# Nanobody side chains at a helical face of ribosomal protein eL18

A histidine, whose ring can both share hydrogen bonds and lie against other side chains, marked the helical site studied on the archaeal large ribosomal subunit protein eL18. Nothing was measured experimentally: all structures and binding effects were predicted by computation.

Target sequence: MTKRTGPTNESTKQIIVSLYHASEKNKVKLWRDIAERLQKSSRIIPSVNLSKIEKYAKNETETIIIPGKLLGDGLITKKITVSSLKASKAAIKKLTACGGKYITLEELIKTNPKGKTTRIMA

Starting nanobody: QVQLVESGGGLVQVGGSLRLSCVVSGSDIRFYTTGWYRQAPGKRREMVADITGADITDYAGSVKGRFTISRDNAKKTSYLQMNNVKPEDTGVYYCRLFYRDSYWGQGTQVTVSS

The two are predicted to dock like this:
Amino acid sequence: MTKRTGPTNESTKQIIVSLYHASEKNKVKLWRDIAERLQKSSRIIPSVNLSKIEKYAKNETETIIIPGKLLGDGLITKKITVSSLKASKAAIKKLTACGGKYITLEELIKTNPKGKTTRIMA
Amino acid sequence: QVQLVESGGGLVQVGGSLRLSCVVSGSDIRFYTTGWYRQAPGKRREMVADITGADITDYAGSVKGRFTISRDNAKKTSYLQMNNVKPEDTGVYYCRLFYRDSYWGQGTQVTVSS
Repeated sequence: MTKRTGPTNESTKQIIVSLYHASEKNKVKLWRDIAERLQKSSRIIPSVNLSKIEKYAKNETETIIIPGKLLGDGLITKKITVSSLKASKAAIKKLTACGGKYITLEELIKTNPKGKTTRIMA
Repeated sequence: QVQLVESGGGLVQVGGSLRLSCVVSGSDIRFYTTGWYRQAPGKRREMVADITGADITDYAGSVKGRFTISRDNAKKTSYLQMNNVKPEDTGVYYCRLFYRDSYWGQGTQVTVSS
């Protein structure tokens, strides 16, 4: 076999399983959309810096979902909740320092199973 | 080929116990949600229980506290422990393996007699 089209590490595969399960259980296509994005990009995971969130976040009530990595470059002043597959320590520090919040995808599914007031940013 | 074979069904008295098994061949069950569904005559197939690769369990309200789903990854086997069975638990029980697509077993009959 000479090609791979999905993630190879076990922790990422388990998150994808959890997302498909949540989508079916809660009748929410959001989780399936995230699962499909993570599955397609196992070798080229999207990255989003704090500067992009600062620039494009519409309000402070939405939870921003990144189907990839949250990186810490740039300024963040908005108090925004961010969820992603992975995040740098610097990103989490900057986000929480300004009153924002970082949560894992698993935490997001548990606390907001219907996916209300969320937006995917890639 | 992914194949699922259920076993352990049969006749059980009200209040009794039964353990269903589902052996999976052709796949690594760690990366699937494994589940049990049942169908009574003239009714739709309904979810009974499932368990994810991260051991997150979910149960139908009608079986919560009486049934337990588990799995053994080394044996590629899913289990449904049915305790304190009731007449409404009668039906054909199907094993399901789910990631993006579903694989289903042939079903095993459970009959609860009064």

Residues were numbered sequentially along each chain, not by an antibody scheme. In the starting model, the binder's CDR2 loop met that histidine, target His21, while CDR1 lay near target Glu10 and Gln14, and CDR3 near Tyr20 and Glu24. Each mutant was built from, and compared with, the best design so far.

## CDR1 and CDR2 around target Gln14

A54E gave a large predicted loss. Binder Ala54 in CDR2 had formed a backbone hydrogen bond with target Gln14. The glutamate mutant could not be placed reliably, so its contacts offered no explanation.

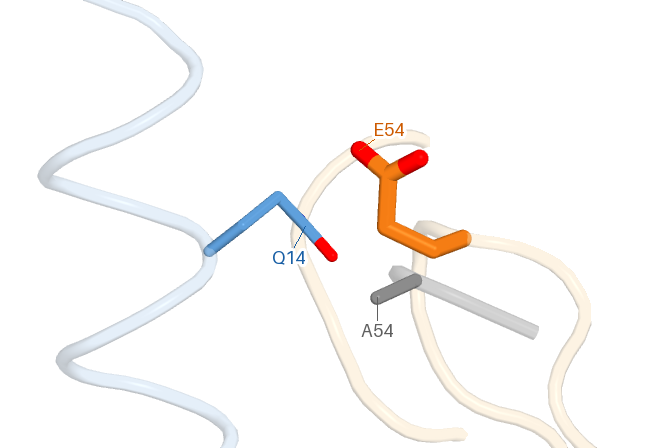
A54E beside target Gln14, with the old side chain in gray, the new one in orange and the target in blue. Throughout, dashed lines are the polar contacts of just the one model drawn; some don't hold up in repeat predictions, and the text doesn't count them.

A54L also produced a large predicted loss. No dependable model remained in which to follow the bond to target Gln14. The charged and nonpolar swaps both added bulk, suggesting that the starting design had little tolerance for it here.

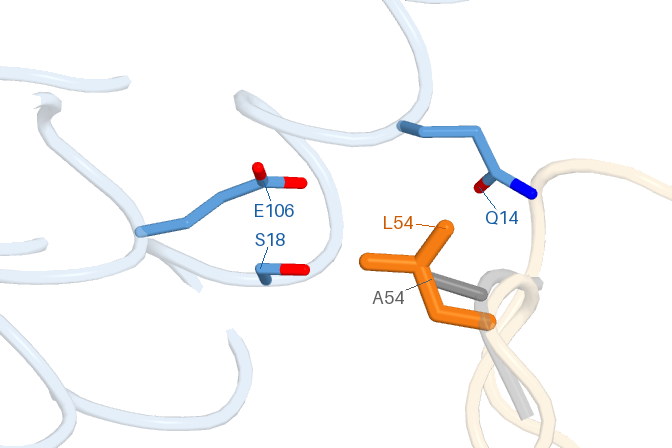
A54L with target Gln14, Ser18 and Glu106.

For F31Y, the predicted loss was large. Binder Phe31 in CDR1 had rested against target Glu10, Lys13 and Gln14, whose side-chain carbons can support a ring despite their polar tips. The added hydroxyl may have fitted poorly, although the mutant's placement was too uncertain to tell.

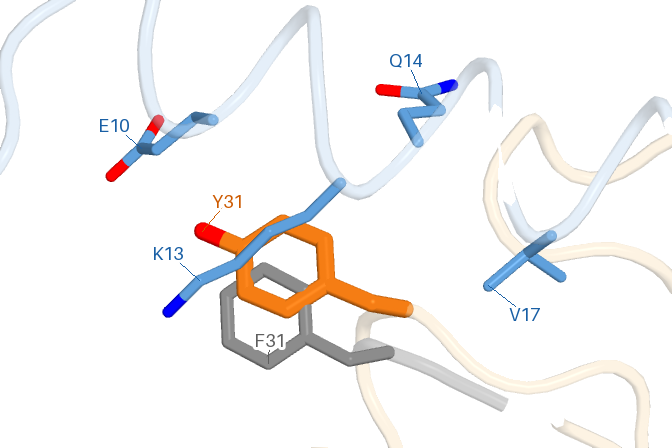
F31Y with target Glu10, Lys13, Gln14 and Val17.

G53D led to a large predicted loss. Binder Gly53 in CDR2 had only grazed target Gln14 and Val17, and the mutant found no convincing arrangement. Aspartate may have crowded that spot or restricted a loop shape open to glycine.

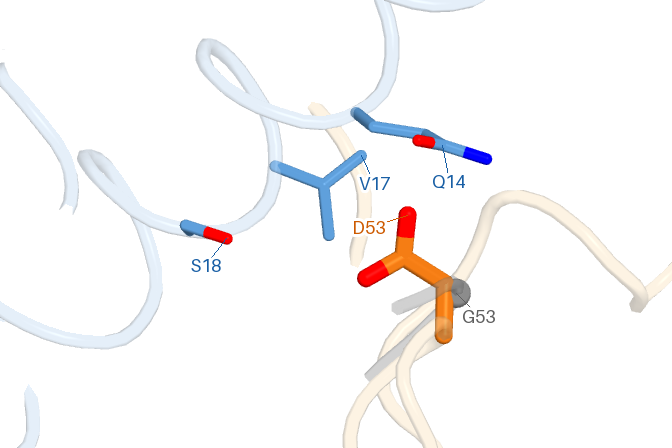
G53D with target Gln14, Val17 and Ser18.

## Target Tyr20 and the helix back to Glu10

R100I brought a large predicted loss. Binder Arg100 in CDR3 had lain against target Tyr20, a natural partner for its flat, positively charged tip. With short, branched isoleucine, the complex was poorly defined.

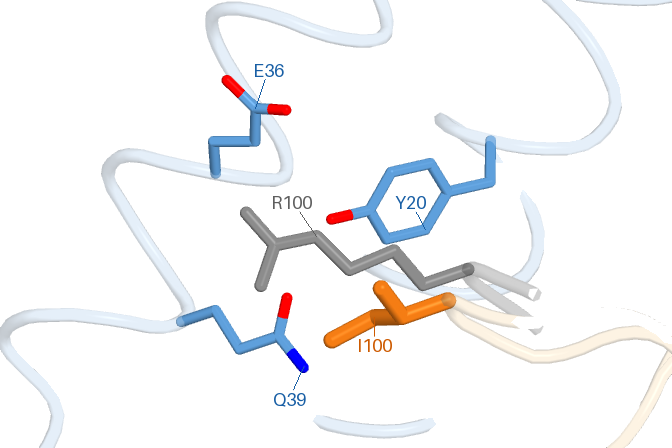
R100I laid onto the earlier design's pose, with target Tyr20, Glu36 and Gln39.

Y32F+T33L+I56L ended in a large predicted loss. The original contacts had been faint: binder Tyr32 and Thr33 in CDR1 brushed target Val17, Thr33 also brushed His21, and binder Ile56 in CDR2 skimmed target Ser18. The mutant had no reliable placement, and no single swap could be blamed.

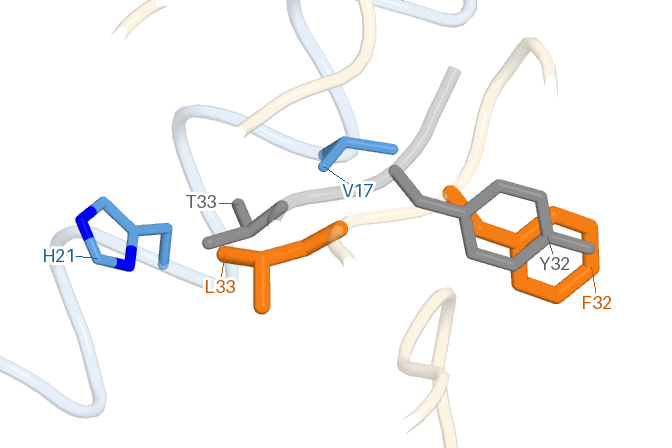
T33L and Y32F with target Val17 and His21.

With R100T came another large predicted loss. Threonine offered a hydroxyl but lacked the reach that had brought binder Arg100 to target Tyr20, and no trustworthy complex emerged.

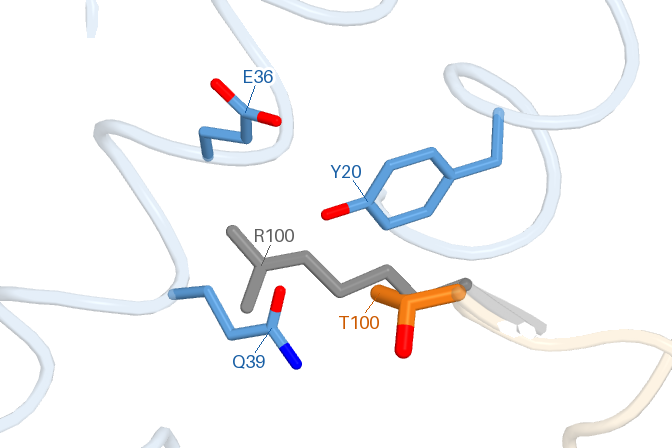
R100T superimposed on the earlier design's pose, with target Tyr20, Glu36 and Gln39.

R30N caused a large predicted loss. Binder Arg30 in CDR1 had made a salt bridge with target Glu10 and a backbone hydrogen bond with Gln14. The new contacts were unresolved, but short, neutral asparagine could not have supplied the charge pairing.

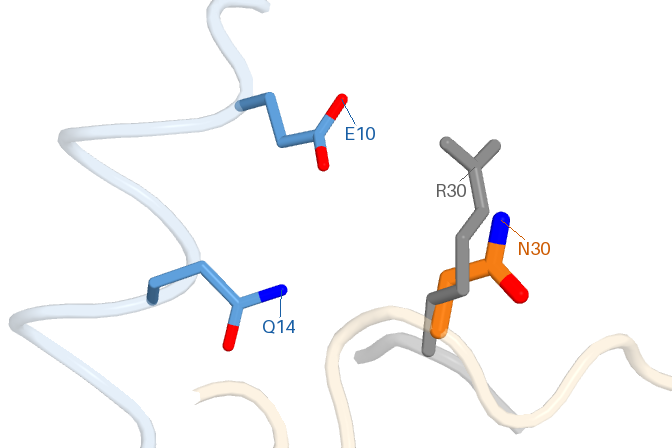
R30N laid onto the earlier design's pose, with target Glu10 and Gln14.

R100W likewise gave a large predicted loss, leaving the starting design in place. Tryptophan can stack with rings such as target Tyr20, yet this mutant had no settled position. Since nonpolar, polar and aromatic replacements all fared badly, arginine's charge or flexible length probably mattered.

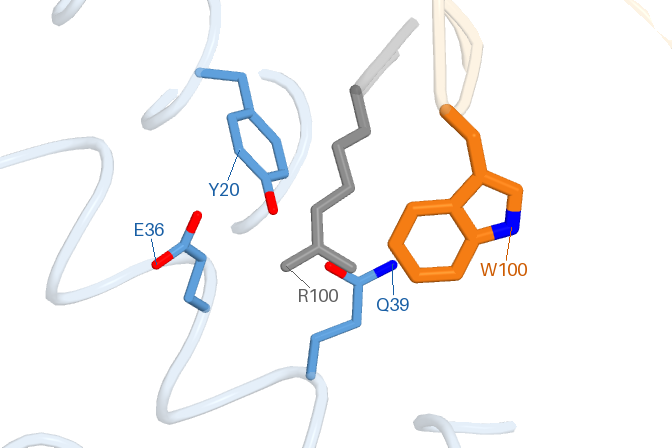
R100W superimposed on the earlier design's pose, with target Tyr20, Glu36 and Gln39.

## CDR3 and the CDR2 margin

Y99G gave a predicted gain and was carried forward. Binder Tyr99 in CDR3 had pressed against target Ile16, Val17 and Gln39, whereas glycine made a backbone hydrogen bond with target Arg32. Binder Phe98 shifted its contact from target Tyr20 to His21, and binder Arg30 lost its salt bridge to Glu10. Removing the ring may have let the loop settle in a way that outweighed the contacts given up.

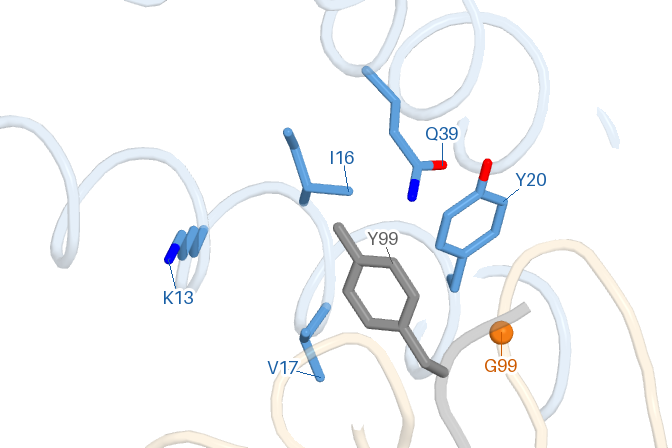
Y99G with target Lys13, Ile16, Val17, Tyr20 and Gln39.

I56N added a further predicted gain and was kept alongside Y99G. Neither side chain at this CDR2 position touched the target consistently, but the salt bridge between binder Arg30 and target Glu10 returned. The benefit was presumably indirect, as local contacts did not explain it.

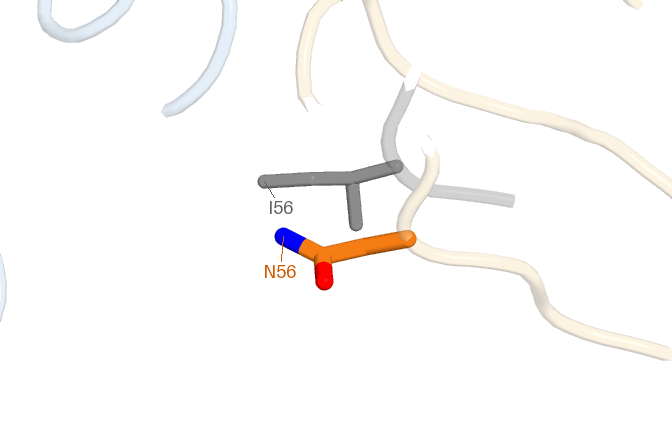
I56N, with no target residue close enough to be drawn.

## The loops over target Gln14, Val17 and His21

R30S+F31Q+T33Q produced a large predicted loss. In the best design so far, binder Arg30 had bonded with target Glu10 and Gln14, binder Phe31 had covered Glu10 and Lys13, and binder Thr33 had leaned on His21. The mutant could not be positioned with confidence. Stripping charge and aromatic surface from CDR1 was a plausible cause, though the swaps were not separated.

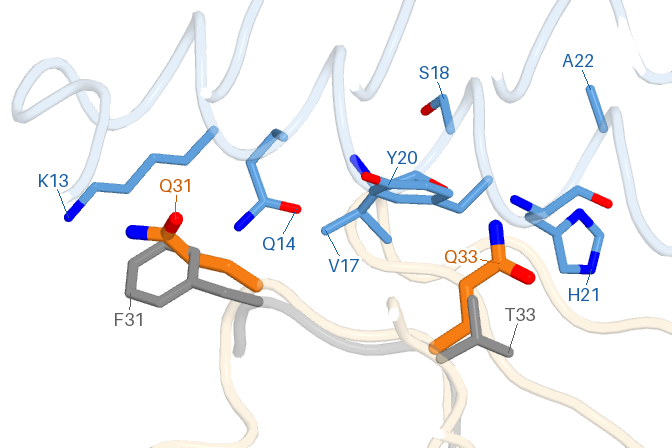
F31Q and T33Q laid onto the earlier design's pose, with target residues including Lys13, Gln14, Val17 and His21.

A54E, repeated in the design carrying Y99G+I56N, left predicted binding essentially unchanged and was not kept. Glutamate preserved the backbone hydrogen bond with target Gln14 and also rested against that residue. Its earlier cost therefore seemed to depend on the surrounding design, rather than on a fixed size limit at this position.

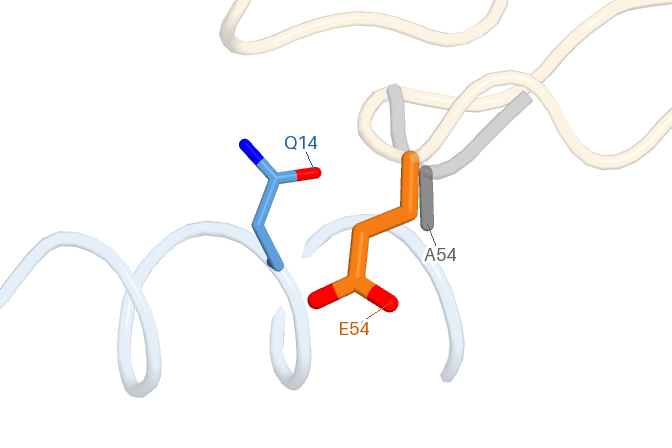
A54E beside target Gln14.

For T33D, a large loss was predicted. Binder Thr33 had simply leaned on target His21, while aspartate hydrogen-bonded with Gln14 and His21 and lay against Val17 and His21. Elsewhere, however, binder Arg30 lost its backbone bond to target Gln14, binder Phe31 left Glu10, and binder Thr52 left His21. These disruptions, perhaps with the cost of shielding a charge from water beside valine, appeared to outweigh the new bonds.

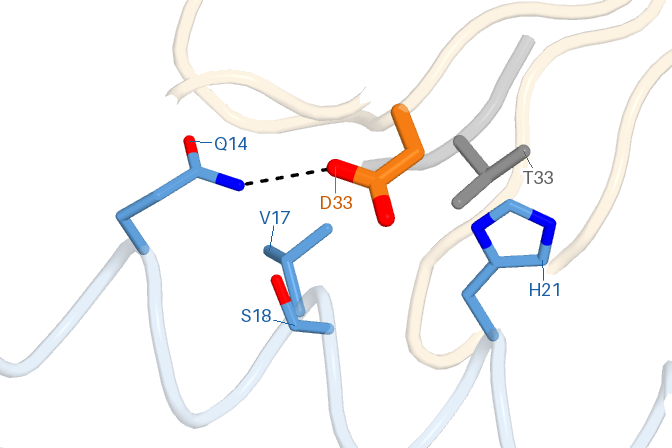
T33D with target Gln14, Val17, Ser18 and His21.

## The helix from target Val17 to Lys25

T52M+R96N+G99Y resulted in a large predicted loss. Binder Thr52 had contacted target His21, binder Arg96 in CDR3 had formed a salt bridge with Glu24, and binder Gly99 had by then only brushed Tyr20 and Arg32. No reliable complex was obtained. Removing the charge pair and reversing the helpful glycine swap could each have contributed, and methionine's effect remained unknown.

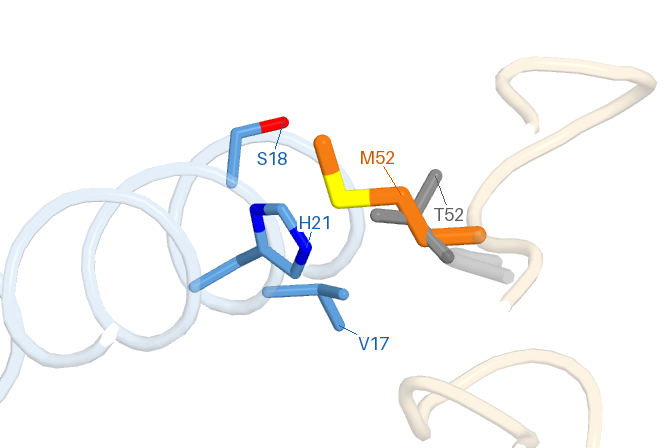
T52M with target Val17, Ser18 and His21.

Y32W made no appreciable predicted difference and was set aside. Tryptophan, like binder Tyr32 before it, only grazed target Val17, so the larger ring apparently found no useful extra surface.

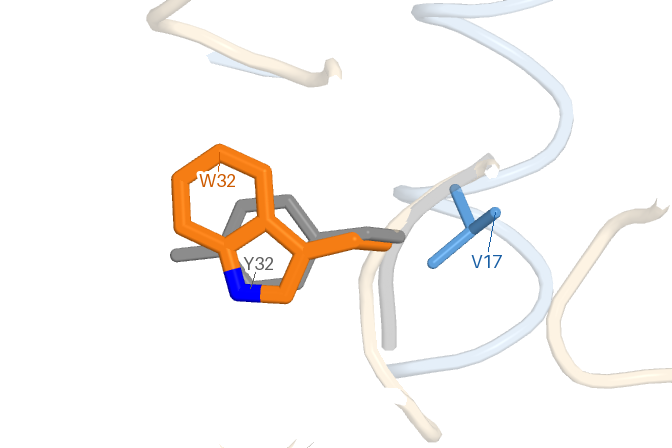
Y32W beside target Val17.

Y32G+T52W+F98Y yielded a predicted gain and was retained. Where binder Thr52 had met target His21, tryptophan spread across Val17, Ser18 and His21. Binder Tyr98 kept phenylalanine's contacts with target His21 and Glu24, and binder Gly32 stayed in marginal contact with Val17. Binder Phe31 regained contact with target Gln14, while binder Asp50 lost a salt bridge with target Lys25. Broader coverage of the helix by tryptophan was a plausible contributor, but no mutant isolated it.

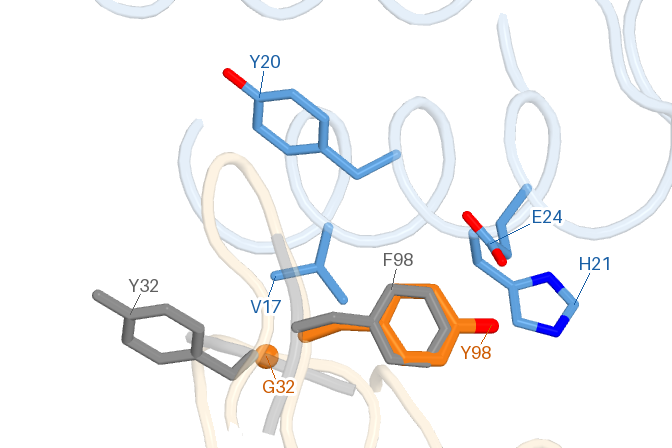
F98Y and Y32G with target Val17, Tyr20, His21 and Glu24.

## The whole interface

The best design overall carried Y32G+T52W+I56N+F98Y+Y99G. It showed a large predicted gain over the start, with a confidently modelled interface.

Final nanobody: QVQLVESGGGLVQVGGSLRLSCVVSGSDIRFGTTGWYRQAPGKRREMVADIWGADNTDYAGSVKGRFTISRDNAKKTSYLQMNNVKPEDTGVYYCRLYGRDSYWGQGTQVTVSS

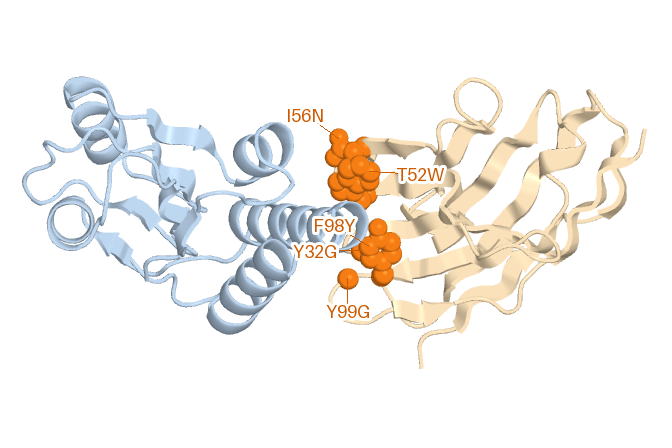
The final complex, with the target in pale blue, the binder in pale orange and side chains that differ from the start as orange spheres.

The predictions favored aromatic side chains lying along the target helix. Binder Trp52 and Tyr98 flanked target His21, joined by small, neutral Thr33 and hydrogen-bonding Asp50, while binder Phe31 covered target Glu10, Lys13 and Gln14. Complementary charges framed this surface: binder Arg30 with target Glu10, binder Asp58 with target Lys25, and binder Arg96 with target Glu24. Binder Arg100 lay against target Tyr20 and made a backbone hydrogen bond with target Arg32, despite the nearby like charge.

The models also preferred glycine to tyrosine at binder position 99 and asparagine to isoleucine at 56, and needed no ring at 32 in the final combination. They argued against aspartate at 33 and, at least in the starting design, against aspartate at 53, tyrosine at 31, larger residues at 54 and replacement of Arg30 or Arg100. Overall, they favored covering the surface around target His21 while preserving the arginine contacts on either side.